A phenylalanine on an exposed loop, followed by a tyrosine, an aspartate, a proline and a second aspartate, is the most distinctive feature of this site. It belongs to a ComEA family DNA-binding protein from Leptolyngbya sp. FACHB-261; proteins of this family bind DNA during its uptake by bacteria.

Target sequence: MLNDPYHRLQSLSEVEVAVRLGLVVDVNRASVDDWLRLPGISIRQARSLVSLTRAGVQFYCLEDVAGAIGAPVEQLQTLAPALRFCFYDPDGAELPVRLDPNLASSEELANLPGVDSNLAQAITHNRGQHGPYRDLADLQQRLHLPPKLTATLLHHIQF

That phenylalanine is F87, and the stretch after it is Y88, D89, P90 and D91. A second patch surrounds it: V57, Q58, F59 and Y60 on another loop, with the helix residues L52, A55, D64, G67 and A68 close by. The site is therefore part greasy, part aromatic and part acidic.

The binder is a nanobody, numbered sequentially along the chain shown rather than by an antibody scheme.

Starting nanobody: QVQLVESGGGLVQPGGSLRLSCAASGITFSKAPLGWYRQAPGKQRELVARSYRNGRALYADSVKGRFTISRDNDKSTVYLQMNSLKPEDTAVYYCNILEFRSREYIVESSWGQGTQVTVSS

In silico complex, binder last:
């Protein structure tokens, strides 16, 4: 067993637990390190996926990822709960600076796309009353975020 | 509303060629990512190829070197040239177009009805 705190996930049940704890890989903005957190993704495959997204390719569904690395779609099904397919306007897409909503000030949160000062204050207030957020799903549920905003925030926050 | 009509499917012997077409209406065609997917009976849908506006194309490993995606913006049509066809290429082929609906992160996907390609001796 790996004693390394950054060990790769090894099975379907490990993926399911990691998702419950907030593991989410945005396939279109993921780094090589982000991809390597997933079982069955080699460093060569991770580098290829990142190279494609840096070149303006965007993966639309699991089938795209499978096709890009030459893997059967069925092999990647175990990863699907951890994958998010968020799309970026090709004219304006950039990698965002990611903020930790457990540490960021309301002013920093208000700089996020789709977050006004009222929502930013609600985020910090809820954090103070109910403790830190575990993951994006926890944040979404506690603040009742719309699905569109939740998908946007995936690229701009980390926990 | 986006409408997509695929054509060009048919029966062909192994080693043969087909050219699929997908005529699109109701979109700004020149900016849209365009794709071809396929599905054989009892199997999951899989990527064949996707064209992006920067000229880059994504191909499934299984078709690289044999298939070529292209587009004709004047005719609002995306093509899939399929060479060196194999029995494993037998499937219904679907055209797919993606539209971004806002300045970020919302995509509407439109699909055609499909065209059958059968590769058998």
């Amino acid at each position: 067993m790996l004693n390394d705190p950054y060990h790769r996930l090894q099975s379907l049940s490990e993926v399911e637990v990691a998702v419950r704890l907030g593991l989410v890989v945005d396939v279109n903005r993921a780094s090589v390190d982000d991809w390597l957190r997933l079982p069955g993704i080699s460093i060569r495959q991770a580098r290829s996926l990142v190279s494609l997204t840096r070149a303006g390719v965007q993966f639309y569904c699991l089938e795209d990822v499978a096709g890009a690395i030459g893997a059967p779609v069925e092999q990647l099904q175990t990863l699907a709960p951890a994958l998010r397919f968020c799309f970026y306007d090709p004219d304006g897409a950039e990698l965002p600076v990611r903020l930790d909503p457990n540490l960021a000030s309301s002013e920093e949160l208000a700089n996020l796309p789709g977050v006004d000062s009222n929502l930013a204050q609600a985020i910090t207030h809820n954090r103070g009353q109910h403790g830190p957020y575990r993951d994006l799903a926890d944040l979404q549920q506690r603040l009742h975020l719309p699905p569109k905003l939740t998908a946007t925030l995936l690229h701009h926050i980390q926990f | 509303q986006v409408q997509l009509v695929e054509s060009g499917g048919g029966l062909v012997q192994p080693g043969g060629s087909l050219r699929l077409s997908c005529a699109a209406s109701g979109i700004t065609f020149s900016k849209a990512p365009l794709g071809w997917y396929r599905q054989a009976p009892g199997k999951q849908r899989e990527l064949v190829a996707r064209s992006y506006r920067n000229g880059r194309a994504l191909y499934a490993d299984s078709v690289k070197g044999r298939f070529t995606i292209s587009r004709d913006n004047d005719k609002s049509t995306v093509y899939l040239q399929m060479n060196s066809l194999k029995p494993e290429d037998t499937a219904v082929y679907y055209c797919n177009i993606l539209e971004f609906r806002s300045r970020e992160y919302i995509v509407e996907s439109s699909w055609g009805q499909g065209t059958q390609v059968t590769v058998s001796s």

In the starting model, nanobody Y52 and L58 (both CDR2) covered the V57 to Y60 side, while F100 (CDR3) lay on F87 and P90. The structures are models, and whether each replacement helped or hurt binding was likewise computed, never tested at the bench. Each candidate is compared with the parent, the best version up to that point.

## Trial 1: Y52L/R56F

This candidate changed two CDR2 residues, Y52 to leucine and R56 to phenylalanine. It was predicted to destabilize the complex, so the starting nanobody remained the parent. There, Y52 packed on target V57 and Q58, and its side chain hydrogen-bonded to the backbone of Q58; R56 packed on A55. The candidate could not be placed reliably, so its new contacts are unknown. Leucine is greasy but cannot make a side-chain hydrogen bond, which may explain part of the loss.

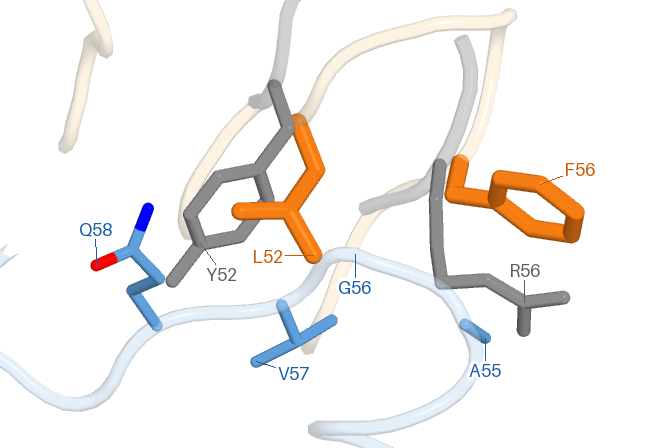
Replacements Y52L and R56F (orange) over the old side chains (gray), laid onto the parent's pose, with target A55, G56, V57 and Q58 in blue. The close-ups each come from a single predicted structure, whose polar contacts are dashed; some don't hold up in repeat predictions, and the text doesn't count them.

## Trial 2: R56N/I106V

Here R56 in CDR2 became asparagine and I106 in CDR3 became valine. Predicted binding improved, and the candidate became the new parent. R56 had packed on target A55; N56 instead made a side-chain hydrogen bond to the backbone of A55. Position 106 had no steady target contact before or after. The small polar N56 probably suits the exposed backbone there, though the two replacements were not tested apart.

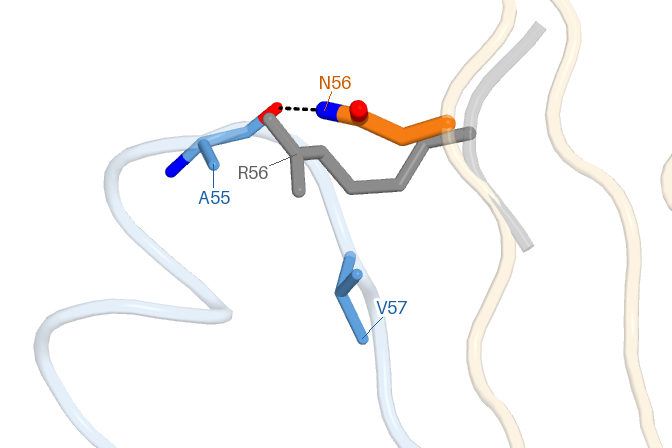
Replacement R56N, with target A55 and V57.

## Trial 3: Y52S/Y59V/L98I

Three residues changed: Y52 and Y59 in CDR2, to serine and valine, and L98 in CDR3, to isoleucine. The candidate was expected to be a weaker binder, and the parent stayed. S52 made only slight contact with target G56, V57 and Q58, where Y52 had packed and hydrogen-bonded. I98 kept its packing on Y60 but lost F87, and V59 gave up a marginal touch on G67. Elsewhere, D61 lost a backbone hydrogen bond with G67, and Y105 no longer packed on Y88. Serine is probably too small to fill the space of a tyrosine, but the blame cannot be divided among the three.

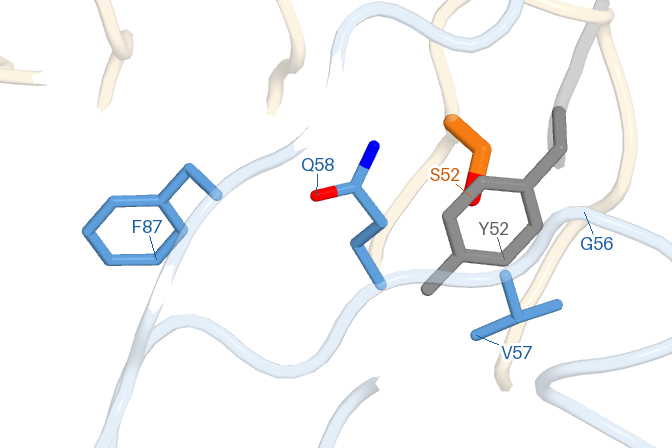
Replacement Y52S, with target G56, V57, Q58 and F87.

## Trial 4: N56Y/F100K

N56 in CDR2 became tyrosine, and F100 in CDR3 became lysine. The complex was predicted to be strongly destabilized, and the parent was kept. In the parent, N56 hydrogen-bonded to the backbone of target A55, while F100 packed on F87, Y88, D89 and P90. No dependable pose emerged for the candidate. Lysine could in principle be attracted to D89, but it has no aromatic ring to set against F87 and Y88, a likely reason for at least some of the loss.

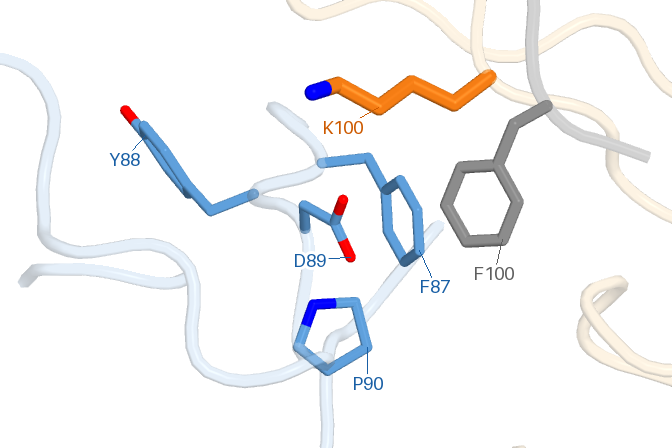
Replacement F100K, with target F87, Y88, D89 and P90.

## Trial 5: Y52G/L58W

This pair sat in CDR2: Y52 to glycine and L58 to tryptophan. Predicted binding was greatly reduced, leaving the parent in place. L58 had packed on target L52, V57, F59, D64 and A68, beside the contacts of Y52 with V57 and Q58. The model gave no trustworthy position for either new residue. Glycine has no side chain with which to replace the tyrosine's contacts, and tryptophan may be too bulky for the space leucine occupied; the result does not separate the two.

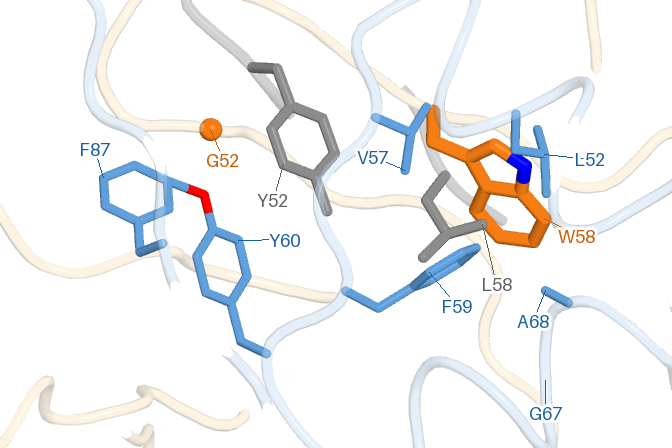
Replacements Y52G and L58W, with target L52, V57, F59, Y60, G67, A68 and F87.

## Trial 6: Y52S/N56S

Serine replaced both Y52 and N56 in CDR2. The candidate was predicted to be a far weaker binder, and the parent was retained. Each of the original side chains had hydrogen-bonded to target backbone, Y52 at Q58 and N56 at A55, and Y52 had also packed on V57 and Q58. How the serines would sit is uncertain. Serine is polar but shorter than either residue, so it may not have reached the same partners.

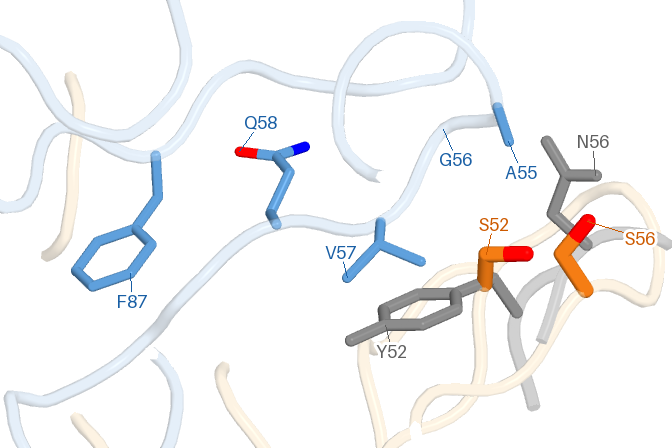
Replacements Y52S and N56S, with target A55, G56, V57, Q58 and F87.

## Trial 7: Y52K/F100P

Y52 in CDR2 became lysine and F100 in CDR3 became proline. A large loss of binding was predicted, and the parent did not change. The replacements removed an aromatic side chain from each half of the interface: Y52 from target V57 and Q58, and F100 from F87, Y88, D89 and P90. No reliable pose shows what took their place. Neither lysine nor proline is aromatic, which plausibly matters at both positions.

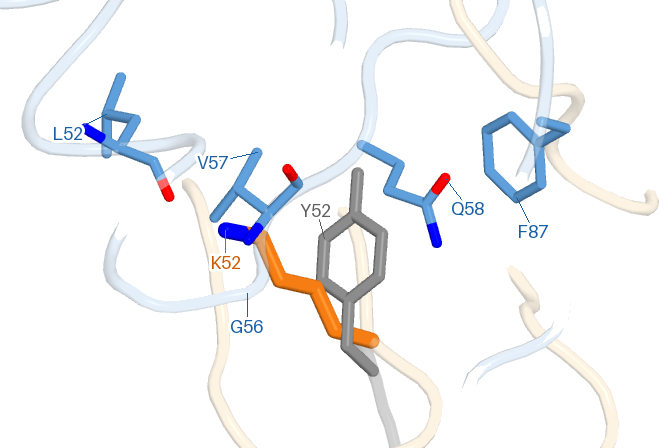
Replacement Y52K, laid onto the parent's pose, with target L52, G56, V57, Q58 and F87.

## Trial 8: L58F/L98I

L58 in CDR2 became phenylalanine, and L98 in CDR3 became isoleucine. The candidate was predicted to destabilize the complex severely, so the parent stood. L58 had packed on target L52, V57, F59, D64 and A68, and L98 on Y60 and F87. The new contacts could not be modelled with confidence. Phenylalanine is greasy like leucine but larger, so a tight fit around position 58 is one possible explanation; L98I may have contributed.

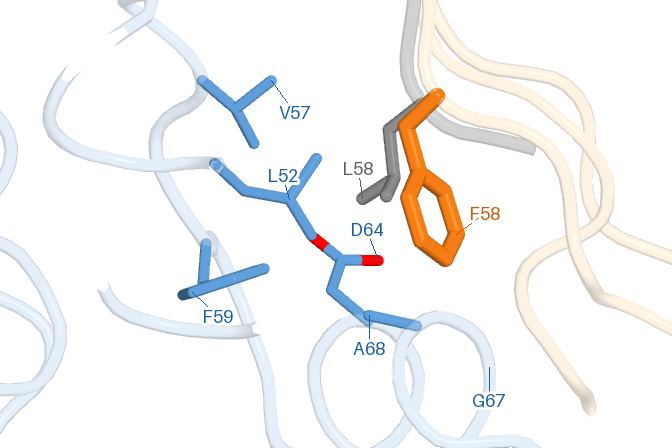
Replacement L58F, laid onto the parent's pose, with target L52, V57, F59, D64, G67 and A68.

## Trial 9: L34G/R53S/E104G

The three replacements fell in three loops: L34 to glycine in CDR1, R53 to serine in CDR2 and E104 to glycine in CDR3. Predicted binding improved, and this candidate became the parent. That came despite the loss of a salt bridge between R53 and target D91; S53 made only slight contact with P90. L34 and G34 had no steady contact, while G104 came marginally near F87 and D89. Removing the negative charge of E104 close to acidic D89 may have helped, but the contacts do not settle which replacement mattered.

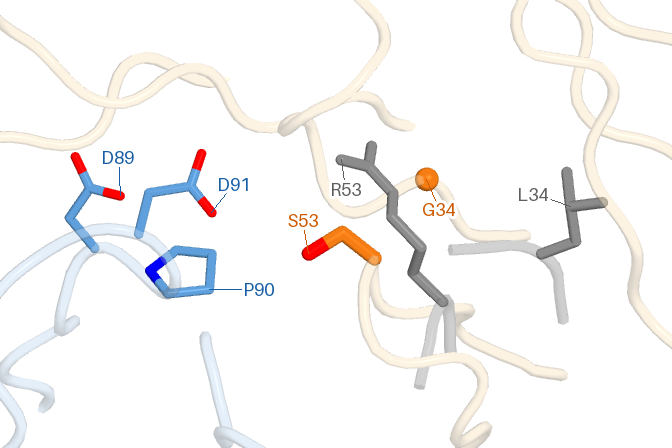
Replacements L34G and R53S, with target D89, P90 and D91.

## Trial 10: A57M/F100L

A57 in CDR2 became methionine and F100 in CDR3 became leucine. The candidate was expected to be a weaker binder, and the parent was kept. Position 57 touched target V57 only marginally in both versions. F100 had packed on F87, Y88, D89 and P90, whereas L100 held no steady contact. Nearby, V106 gained packing on F87 as V107 lost it. Leucine is greasy but smaller and not aromatic, which probably left the F87 loop poorly covered.

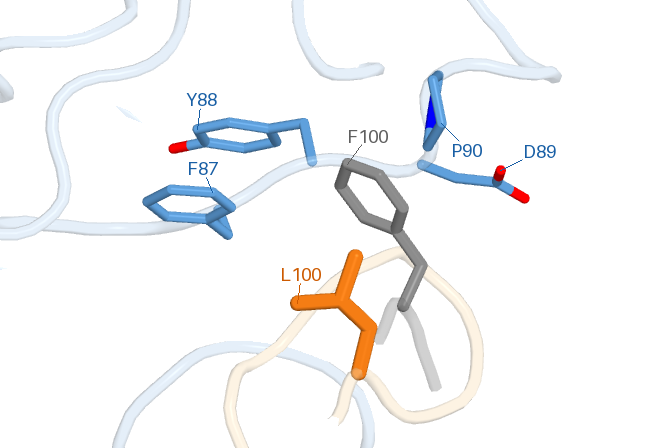
Replacement F100L, with target F87, Y88, D89 and P90.

## Trial 11: K31S/E99R/E108S

K31 in CDR1 became serine, while in CDR3 E99 became arginine and E108 became serine. Predicted binding was greatly reduced, and the parent remained. K31 had packed on target D91; neither E99 nor E108 had a steady contact. The candidate's own arrangement could not be resolved. Losing a positive charge beside an aspartate is a reasonable suspect, although E99R and E108S cannot be excluded from this trial alone.

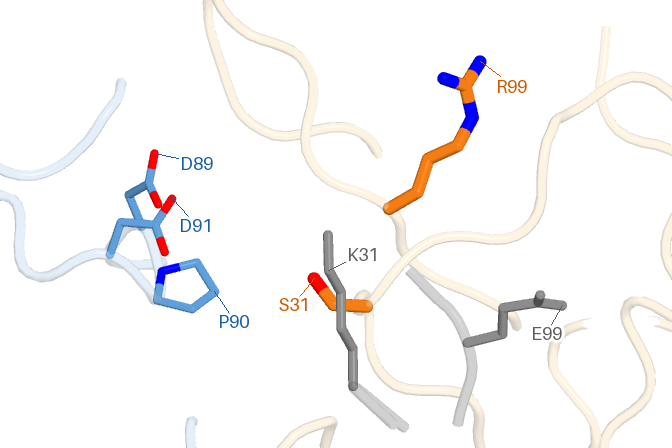
Replacements K31S and E99R, with target D89, P90 and D91.

## Trial 12: Y52V/Y105I

Two tyrosines were replaced, Y52 in CDR2 by valine and Y105 in CDR3 by isoleucine. The complex was predicted to be strongly destabilized, so the parent carried on. Y52 had its usual contacts with target V57 and Q58. Y105 packed on L112 and H156, and its side chain hydrogen-bonded to the backbone of H156. No pose for the candidate was dependable. Valine and isoleucine are greasy but cannot make side-chain hydrogen bonds, so both polar links were probably lost.

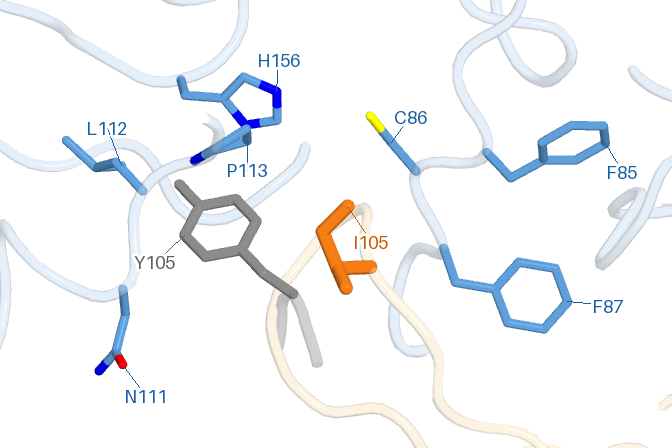
Replacement Y105I, laid onto the parent's pose, with target F85, C86, F87, N111, L112, P113 and H156.

## Trial 13: P33S/E108S

Serine replaced P33 in CDR1 and E108 in CDR3. The candidate was predicted to stabilize the complex and became the parent. P33 had only grazed target F87, whereas S33 packed on Y60. R50 and Y52 also gained packing on Y60, and K31 gained P90, while S109 gave up its contact with Y60. Position 108 had no steady contact either way. The fuller cover of Y60 fits the gain, though the two replacements came together.

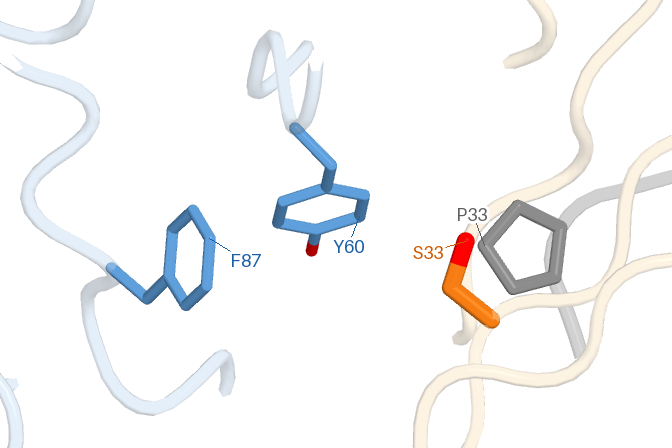
Replacement P33S, with target Y60 and F87.

## Trial 14: S33P/L58P

S33 in CDR1 went back to proline, and L58 in CDR2 also became proline. A large drop in binding was predicted, and the parent was unchanged. S33 had packed on target Y60, and L58 on L52, V57, F59, D64 and A68. The candidate had no reliable pose. Earlier parents had carried P33, so L58P is the likelier main cause, perhaps because proline's rigid ring cannot stand in for leucine's flexible side chain.

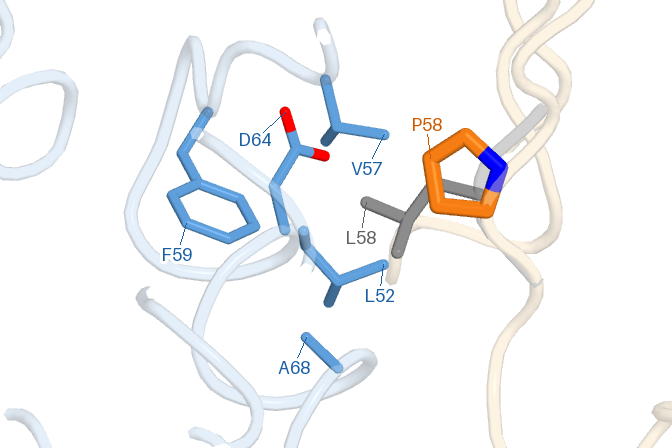
Replacement L58P, laid onto the parent's pose, with target L52, V57, F59, D64 and A68.

## Trial 15: R50F/A57G

In CDR2, R50 became phenylalanine and A57 became glycine. The candidate was expected to be a much weaker binder, and the parent was kept. R50 had packed on target Y60, and A57 had touched V57 only marginally. The new side chains could not be placed reliably. The known contacts do not explain so large a loss, since phenylalanine could in principle also pack on a tyrosine.

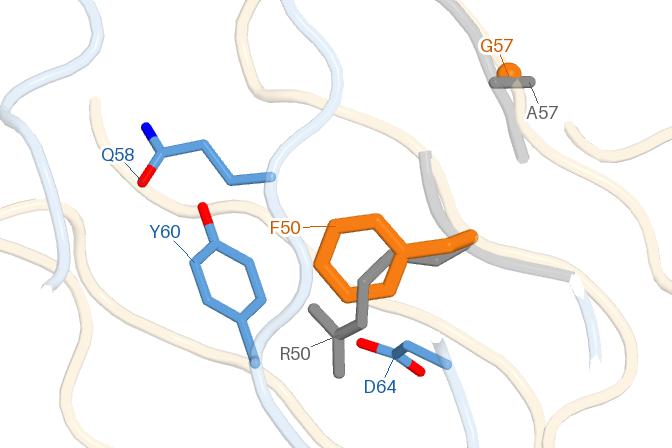
Replacements R50F and A57G, laid onto the parent's pose, with target Q58, Y60 and D64.

## The best version

The candidate from trial 13 was the overall best. It carried P33S, L34G, R53S, R56N, E104G, I106V and E108S, and was predicted to bind far more strongly than the starting nanobody.

Final nanobody: QVQLVESGGGLVQPGGSLRLSCAASGITFSKASGGWYRQAPGKQRELVARSYSNGNALYADSVKGRFTISRDNDKSTVYLQMNSLKPEDTAVYYCNILEFRSRGYVVSSSWGQGTQVTVSS

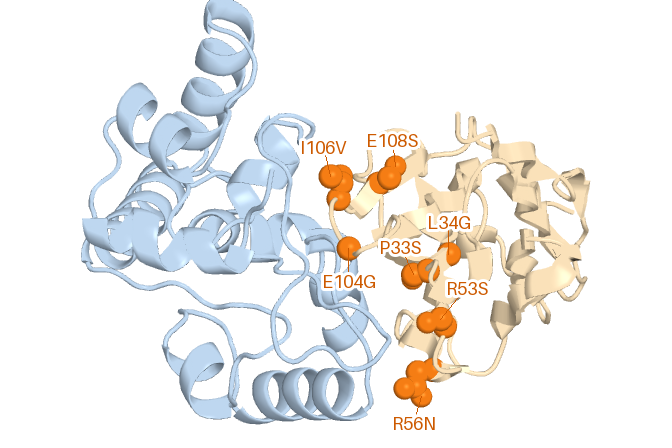
The whole final complex, target in pale blue and nanobody in pale orange, with the side chains that differ from the start as orange spheres.

## What this target wants from a binder

The predictions favor an aromatic, hydrogen-bonding side chain at position 52. Y52 packs on target V57, Q58 and Y60 and bonds to the backbone of Q58; leucine, serine, glycine, lysine and valine all appeared in weaker candidates, though always with other replacements. Leucine is favored at 58, in the greasy patch of L52, V57, F59 and A68. Tryptophan, phenylalanine and proline there all accompanied large predicted losses, again never alone.

At 100, the predictions favor phenylalanine against F87, Y88 and P90; lysine, proline and leucine each came with reduced binding. At 56, asparagine is favored for its hydrogen bond to the backbone of A55, while tyrosine and serine came with large losses.

The acidic loop appears to suit a positive charge from CDR1: in the final model, K31 forms salt bridges with D89 and D91. Not every such bridge seems essential, since R53 was lost in an improved candidate. A small S33 and the original R50 both pack on Y60 and are worth keeping. What to avoid, on these predictions, is trimming Y52 or F100, reshaping L58, or removing K31 without another way to meet the aspartates.